# Reading a nanobody interface with the chaperone FliS

The target is the flagellar secretion chaperone FliS from Parasphingorhabdus: MPALSYTNKASLYQNVGRESHVAGASPHQLIDILFDELMLKLDQVIRFYNAGELGRALESRAKALSILSGLQVSLDHDNGGELAAALMEIYSEAARRINQSPSEKLPEQIESAQVIIGEIASAWKAIG

The starting binder is a nanobody: QVQLQESGGGLVQPGGSLRLSCAASGLTSSIGIIGWFRQAPGKEREFVAMIDRSDGSTDYADSVKGRFTISRDNGKNTVYLQMDSLKPEDTAVYYCAALLFLSSRYSNPELYISWGQGTQVTVSS

This is the structural model for those sequences.
Amino acid sequence: MPALSYTNKASLYQNVGRESHVAGASPHQLIDILFDELMLKLDQVIRFYNAGELGRALESRAKALSILSGLQVSLDHDNGGELAAALMEIYSEAARRINQSPSEKLPEQIESAQVIIGEIASAWKAIG
Amino acid sequence: QVQLQESGGGLVQPGGSLRLSCAASGLTSSIGIIGWFRQAPGKEREFVAMIDRSDGSTDYADSVKGRFTISRDNGKNTVYLQMDSLKPEDTAVYYCAALLFLSSRYSNPELYISWGQGTQVTVSS
């Protein structure tokens, strides 16, 4: 079951470039890099907010949302089936939490999104 | 879209029993967890029980072990919470929720993507 599930996840993303050469990176590694960068930007939101640098926190949030959008549009609904649909729902909820108002609770909102994203990123890494 | 609807709540005397049902639709994979949570007035939503949809394994909060049983209907996407030996401290709104992947952190409500609207359970003489 886990191996079959992860095999299906590996077929979930379309057009993850190998043709435009990324040194040493497989399709799985490229998605893994996106998860790592997403988590980094979310960490940056929290750090900048706590340091009183709200402008930088919001900039990092915009970058995190851009990465998350990239994961969403890269989903292969034709070949990924019901699992791609489930991931779309998961990513949509994560985006909702990142954008939740009021922004006074921004660290809590981001941490809540990291809970979901972290679980998916860990599952992805485990099949690599 | 995953949608969940609870039913079976009501008023019951201490020591009584209730069975809650969670009707799920839109679950497209056998992978995942259905959990029951509850929220008493003025308190945080707390984990009650879970069932792993793939292998049927279960877990319970310590406060309900031995009194509550989670189960599922064969061939249907319905999960049940049998609640026996009910106590006044079990009074709460009970929610079922769906976690669309496997995680050992299933007691954390923040992992659950879809939630029902809740059903009230009141244990009072």

The site is a helical surface of FliS, where nonpolar A85, A86, I90, V115, I116 and I120 lie among acidic E82, E89, E93 and E119, basic R97 and polar S112. The nanobody approaches it mainly with its third binding loop, CDR3. All substitutions are in the binder, and numbering is sequential along each chain, with no antibody scheme.

Every structure here, and every gain, loss or tie, is a computed estimate rather than a measurement.

## 1. What does I113R do?

The variant is inferior by the score to the starting design, which remains the running best. In CDR3, I113 rests against target I90 and E93, whereas the arginine variant cannot be placed reliably. Although arginine could pair with a glutamate, its long, charged side chain may fit poorly beside nonpolar I90.

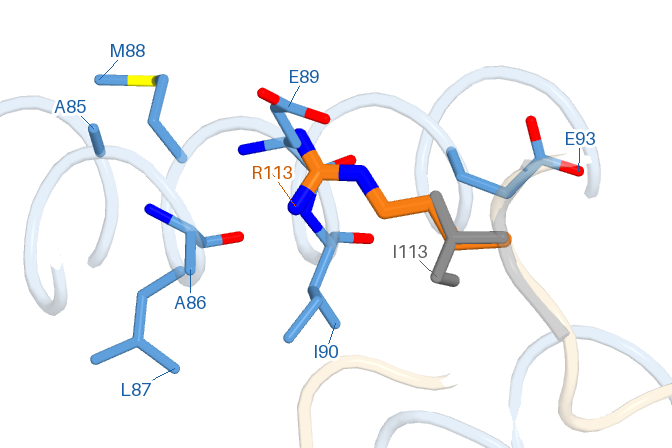
I113R, laid onto the earlier pose near target E89, I90 and E93, with the old side chain gray, the new one orange and target residues blue. In every panel, a dashed line is a polar contact in that particular model; some don't hold up in repeat predictions, and the text doesn't count them.

## 2. How does F101L fare?

It is superior by the score and becomes the running best. This CDR3 phenylalanine touches target I90, E119 and I120, and leucine keeps the two isoleucines, perhaps fitting them more comfortably than a rigid ring. Elsewhere, binder Y112 gains a backbone hydrogen bond to target R97, while binder T28 eases away from target E82.

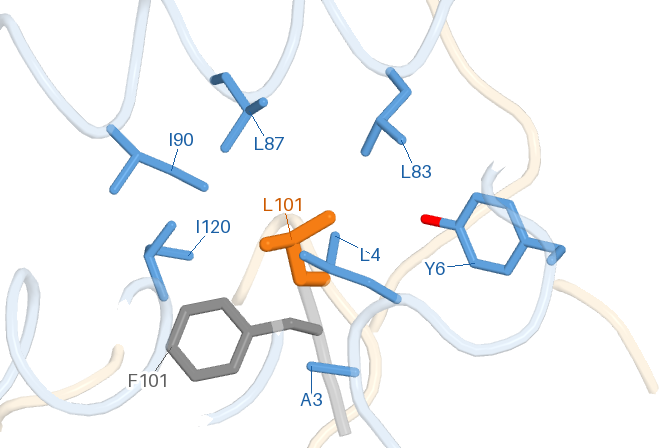
F101L among target L83, L87, I90 and I120.

## 3. What follows from S29N?

The score rates it inferior, so serine stays. In CDR1, S29 hydrogen-bonds to target E82 and lies against it, but asparagine only grazes it. Losing that bond may be the cost in this setting, even though binder T28 regains its contact with E82.

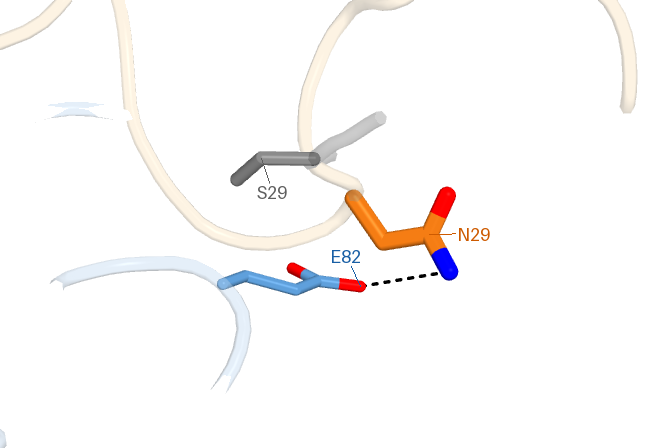
S29N beside target E82.

## 4. What happens with E110D?

This variant is far inferior by the score and is dropped. E110, in CDR3, makes a backbone hydrogen bond to target R97 and sits against S112 and V115. Aspartate keeps the charge and is one carbon shorter, yet no dependable pose emerges. The contacts do not explain why.

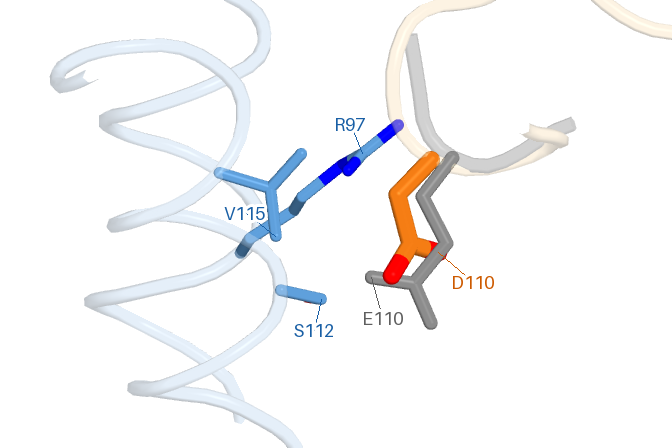
E110D near target R97, S112 and V115.

## 5. What do T28Y, S29Q, S104G and I113L do together?

They give a far inferior variant by the score, and none is kept. Beforehand, in CDR1, T28 brushes target E82 and A85 while S29 bonds to E82. In CDR3, S104 brushes target M1 and I113 lies against E89 and E93. Afterwards the pose is too uncertain to read, and no single substitution can be blamed.

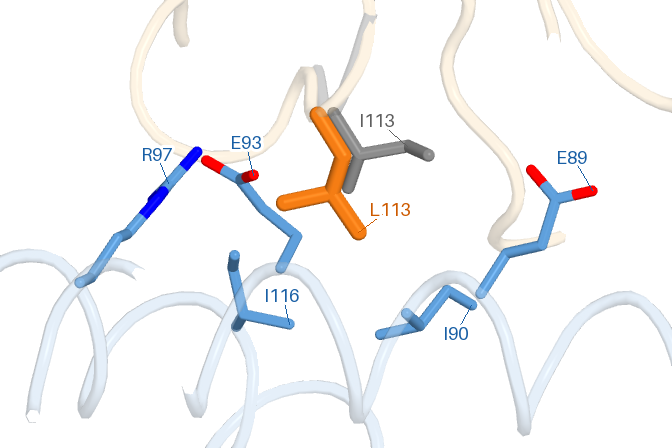
I113L, laid onto the earlier pose near target E89, I90 and E93.

## 6. How about S29N, S30T, D55G and E110D?

The combination is superior by the score, and all four enter the running best. N29 lies against target E82 without serine's hydrogen bond. Its CDR1 neighbor, position 30, goes from grazing E82 to resting on target A86, a plausible partner for threonine's methyl group. Position 55, in CDR2, has no lasting target contact either way, and D110 preserves glutamate's contacts with target R97, S112 and V115.

S29N and E110D each lose ground alone, so their effects seem to depend on context. The gain belongs to the set as a whole.

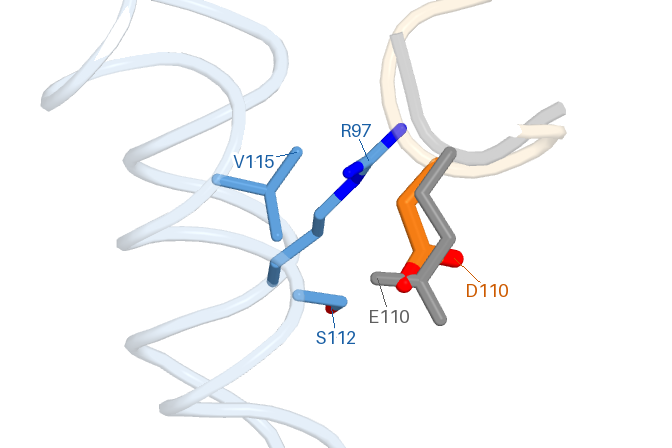
E110D with target R97, S112 and V115.

## 7. What does G32S change?

By the score this variant is superior, and it takes over as the running best. The CDR1 glycine has no consistent target contact, and serine only skims target P2. That explains little, though replacing flexible glycine might steady the loop.

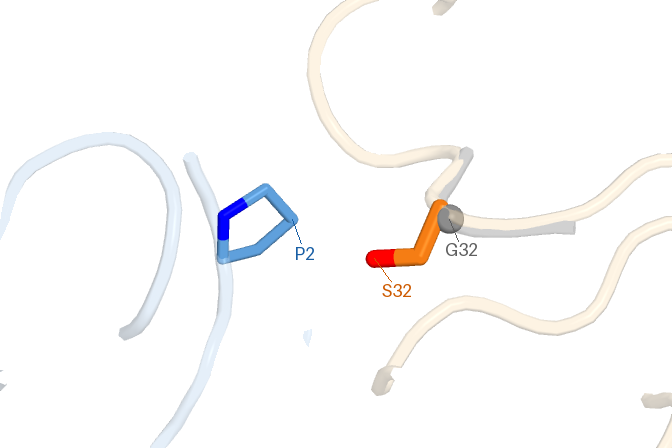
G32S near target P2.

## 8. What comes of L27F, L101I, L102I and S103A?

The result is far inferior by the score and is set aside. In CDR1, position 27 moves from target E89 to E82 and A85. In CDR3, position 101 keeps target I90 but leaves I120 for L4, L83, A86 and L87, adding a backbone bond to A3. Position 102, previously without a steady partner, now meets E119 and I120. Alanine at 103 cannot make serine's hydrogen bond to E119 and lies against P2.

Binder S104 and R105 make new contacts with E119, but the salt bridge from binder R53 to target E82 disappears. The loops seem to settle differently, and new contacts need not mean a better fit.

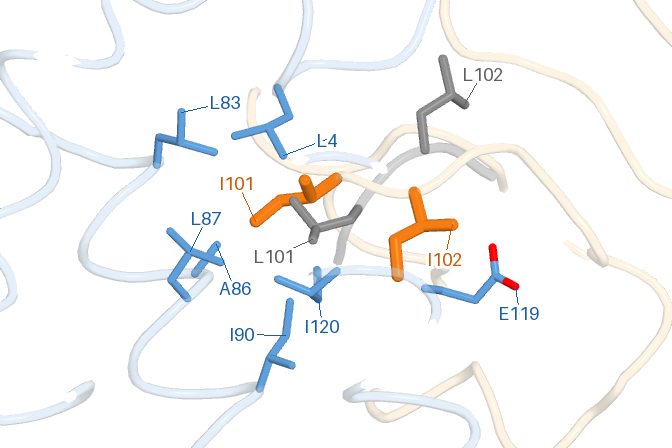
L101I and L102I among target L4, L83, A86, L87, I90, E119 and I120.

## 9. Where does R105H lead?

It leads to a variant inferior by the score, so arginine remains. R105, in CDR3, forms a salt bridge with target E119, while histidine offers a hydrogen bond. Being shorter and mostly uncharged, it probably complements the carboxylate less well.

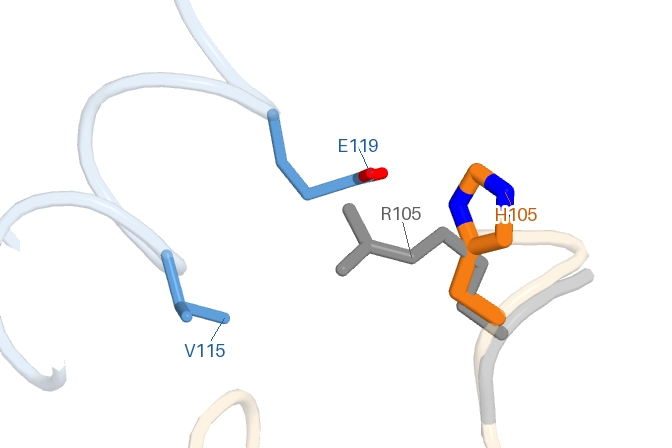
R105H near target V115 and E119.

## 10. What is the effect of S32R?

The variant proves superior by the score and is the new running best. This CDR1 position trades a faint touch on target P2 for one on E82. A positive charge may suit the acidic surroundings, but R32 shows no salt bridge, so that reading is tentative.

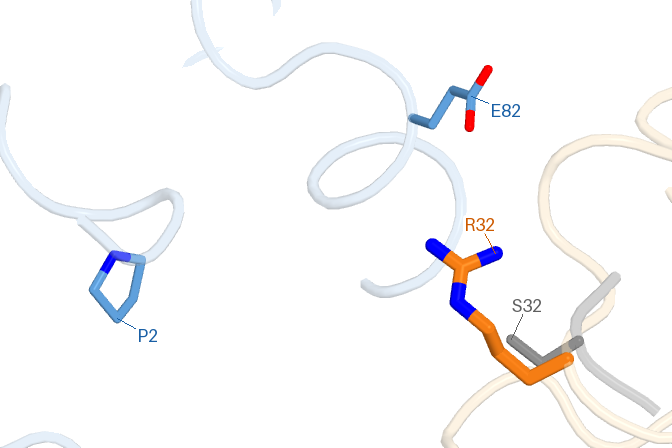
S32R with target P2 and E82.

## 11. How do L100Y, L101F, L102S and D110N fare?

These CDR3 substitutions are jointly inferior by the score and are not carried forward. Y100 keeps leucine's contacts with target A86, E89 and I90, and F101 keeps those with I90, E119 and I120. Position 102 goes from no steady contact to brushing target M1. N110 retains the backbone bond to target R97 but loses the hydrogen bond to S112 and the contact with V115.

Binder V2 and I113 also lose target E89, and binder L111 loses target I116. The two rings may displace their neighbors, though the four effects cannot be separated.

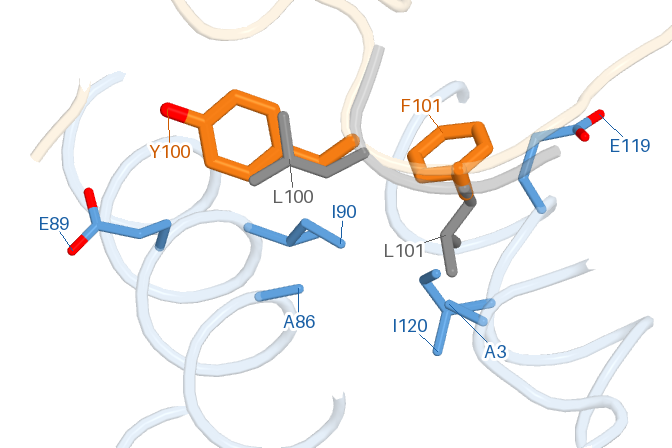
L101F and L100Y near target A86, E89, I90, E119 and I120.

## 12. What does the reversal N29S do?

It is about level by the score, and the running best keeps asparagine. N29 lies against target E82, whereas serine now just grazes it, without its earlier hydrogen bond. Any advantage of serine apparently depends on the rest of the design.

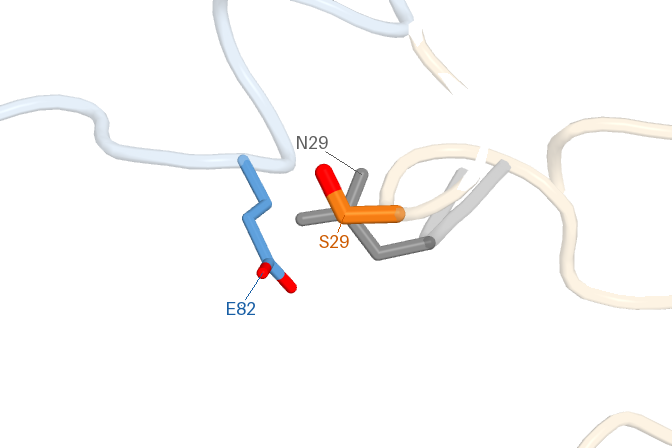
N29S beside target E82.

## 13. What happens with L100I?

The score finds it far inferior, and leucine stays. Both isomers touch target A86, E89 and I90 from CDR3. However, binder V2 loses its backbone bond to E89, and binder N29 and T30 lose target E82 and A85, respectively. Isoleucine branches closer to the backbone, which may shift the neighboring parts of the nanobody.

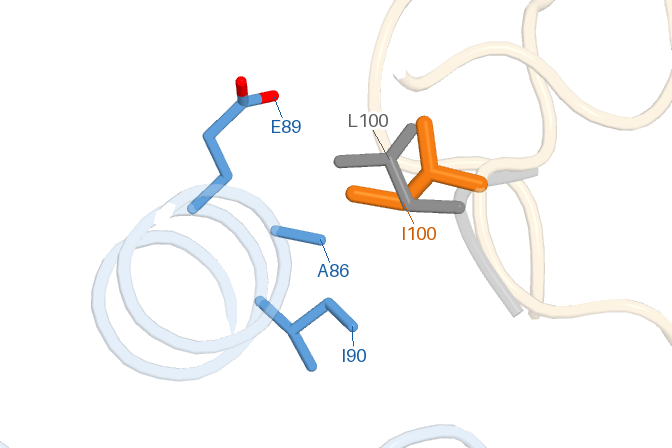
L100I against target A86, E89 and I90.

## 14. How does T30G compare?

It is inferior by the score and is discarded. T30 rests on target A85 and A86, while glycine has no side chain to cover them. The bond from binder V2 to target E89 and the salt bridge from binder R53 to target E82 also go, though binder Q1 reaches E89. Threonine probably helps seat CDR1.

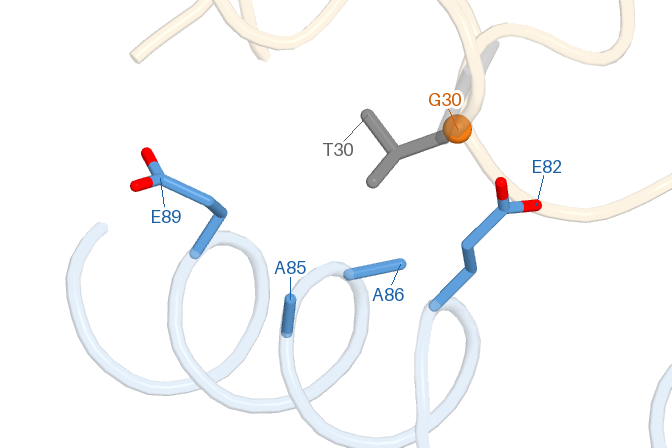
T30G near target E82, A85, A86 and E89.

## 15. What does L111W bring?

The variant is far inferior by the score, leaving the running best unchanged. Tryptophan meets the same target residues as this CDR3 leucine: V115, I116 and E119. But hydrogen bonds vanish between binder S103 and target E119, and between binder V2 and target E89. The large ring may prop the surfaces apart.

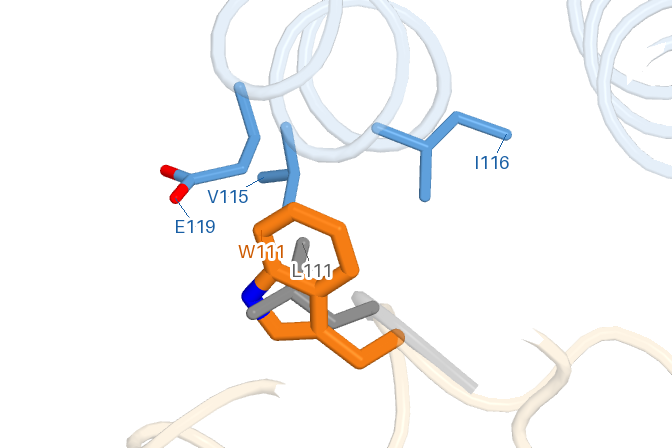
L111W against target V115, I116 and E119.

## 16. What follows from S103R?

By the score it is far inferior, so serine is retained. S103 hydrogen-bonds to target E119, while arginine, despite its complementary charge, only brushes target P2. Binder L101 gains target L83, A86 and L87, but binder T30 loses A85 and binder R53 loses its salt bridge to E82. A similar shift accompanies S103A in variant 8, suggesting that serine's short bond helps position CDR3.

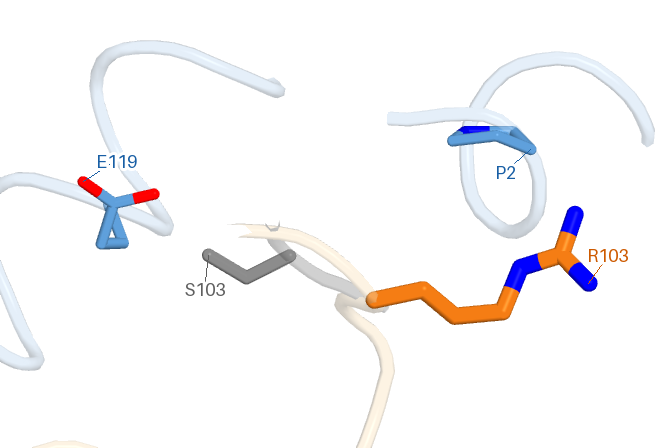
S103R with target P2 and E119.

## 17. What comes of D110S?

The score shows little difference, and aspartate stays. Serine keeps the backbone bond to target R97 and the packing against S112 and V115, but drops the hydrogen bond to S112. Binder Q1 replaces V2 in bonding to target E89. A negative charge at 110 appears dispensable here.

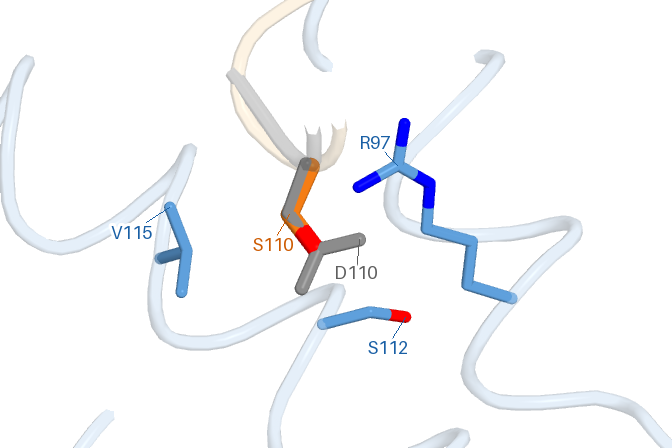
D110S near target R97, S112 and V115.

## 18. What does I113V do?

The two designs are roughly equal by the score, and isoleucine is kept. I113 touches target E89, I90, E93 and I116, while the smaller valine reaches only I90 and E93. Those two contacts may be enough.

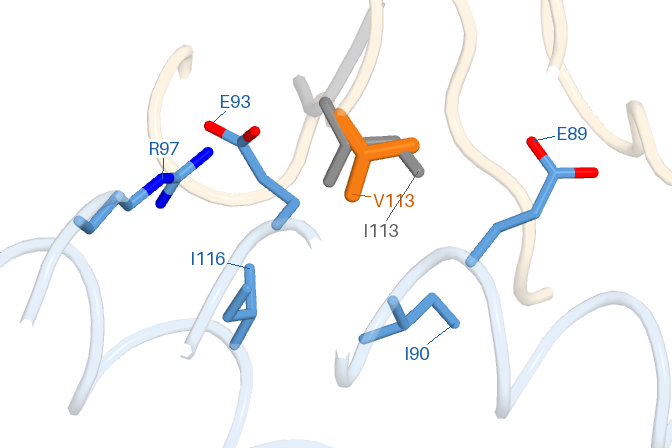
I113V among target E89, I90, E93 and I116.

## What FliS wants from a binder

The overall best is variant 10, which carries S29N, S30T, G32R, D55G, F101L and E110D. It is far superior to the start by the score, with a confidently predicted interface.

Its sequence is: QVQLQESGGGLVQPGGSLRLSCAASGLTNTIRIIGWFRQAPGKEREFVAMIDRSGGSTDYADSVKGRFTISRDNGKNTVYLQMDSLKPEDTAVYYCAALLLLSSRYSNPDLYISWGQGTQVTVSS

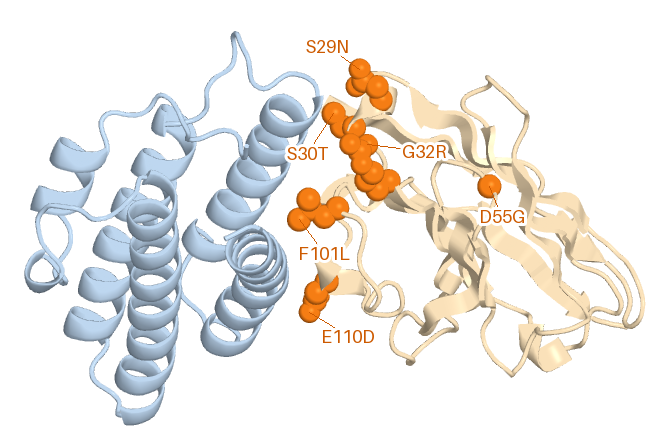
The final complex, with the target pale blue, the binder pale orange and side chains that differ from the start as orange spheres.

The predictions favor a core of medium-sized aliphatic side chains in CDR3. Leucines at binder positions 100, 101 and 111, with isoleucine or valine at 113, cover target A86, I90, V115, I116 and I120.

Around that core, they favor a short hydrogen-bond donor at binder position 103 and arginine at 105, both facing target E119. Binder R53 pairs with target E82, and binder positions 110 and 112 make backbone bonds to target R97. In the final setting, aspartate or serine serves at 110. In CDR1, threonine suits position 30 over target A85 and A86, arginine is preferred at 32, and asparagine or serine serves at 29.

The predictions argue against isoleucine at 100, large rings at 101 or 111, glycine at 30 and histidine at 105. They also disfavor arginine at 103 or 113, even with target glutamates close by.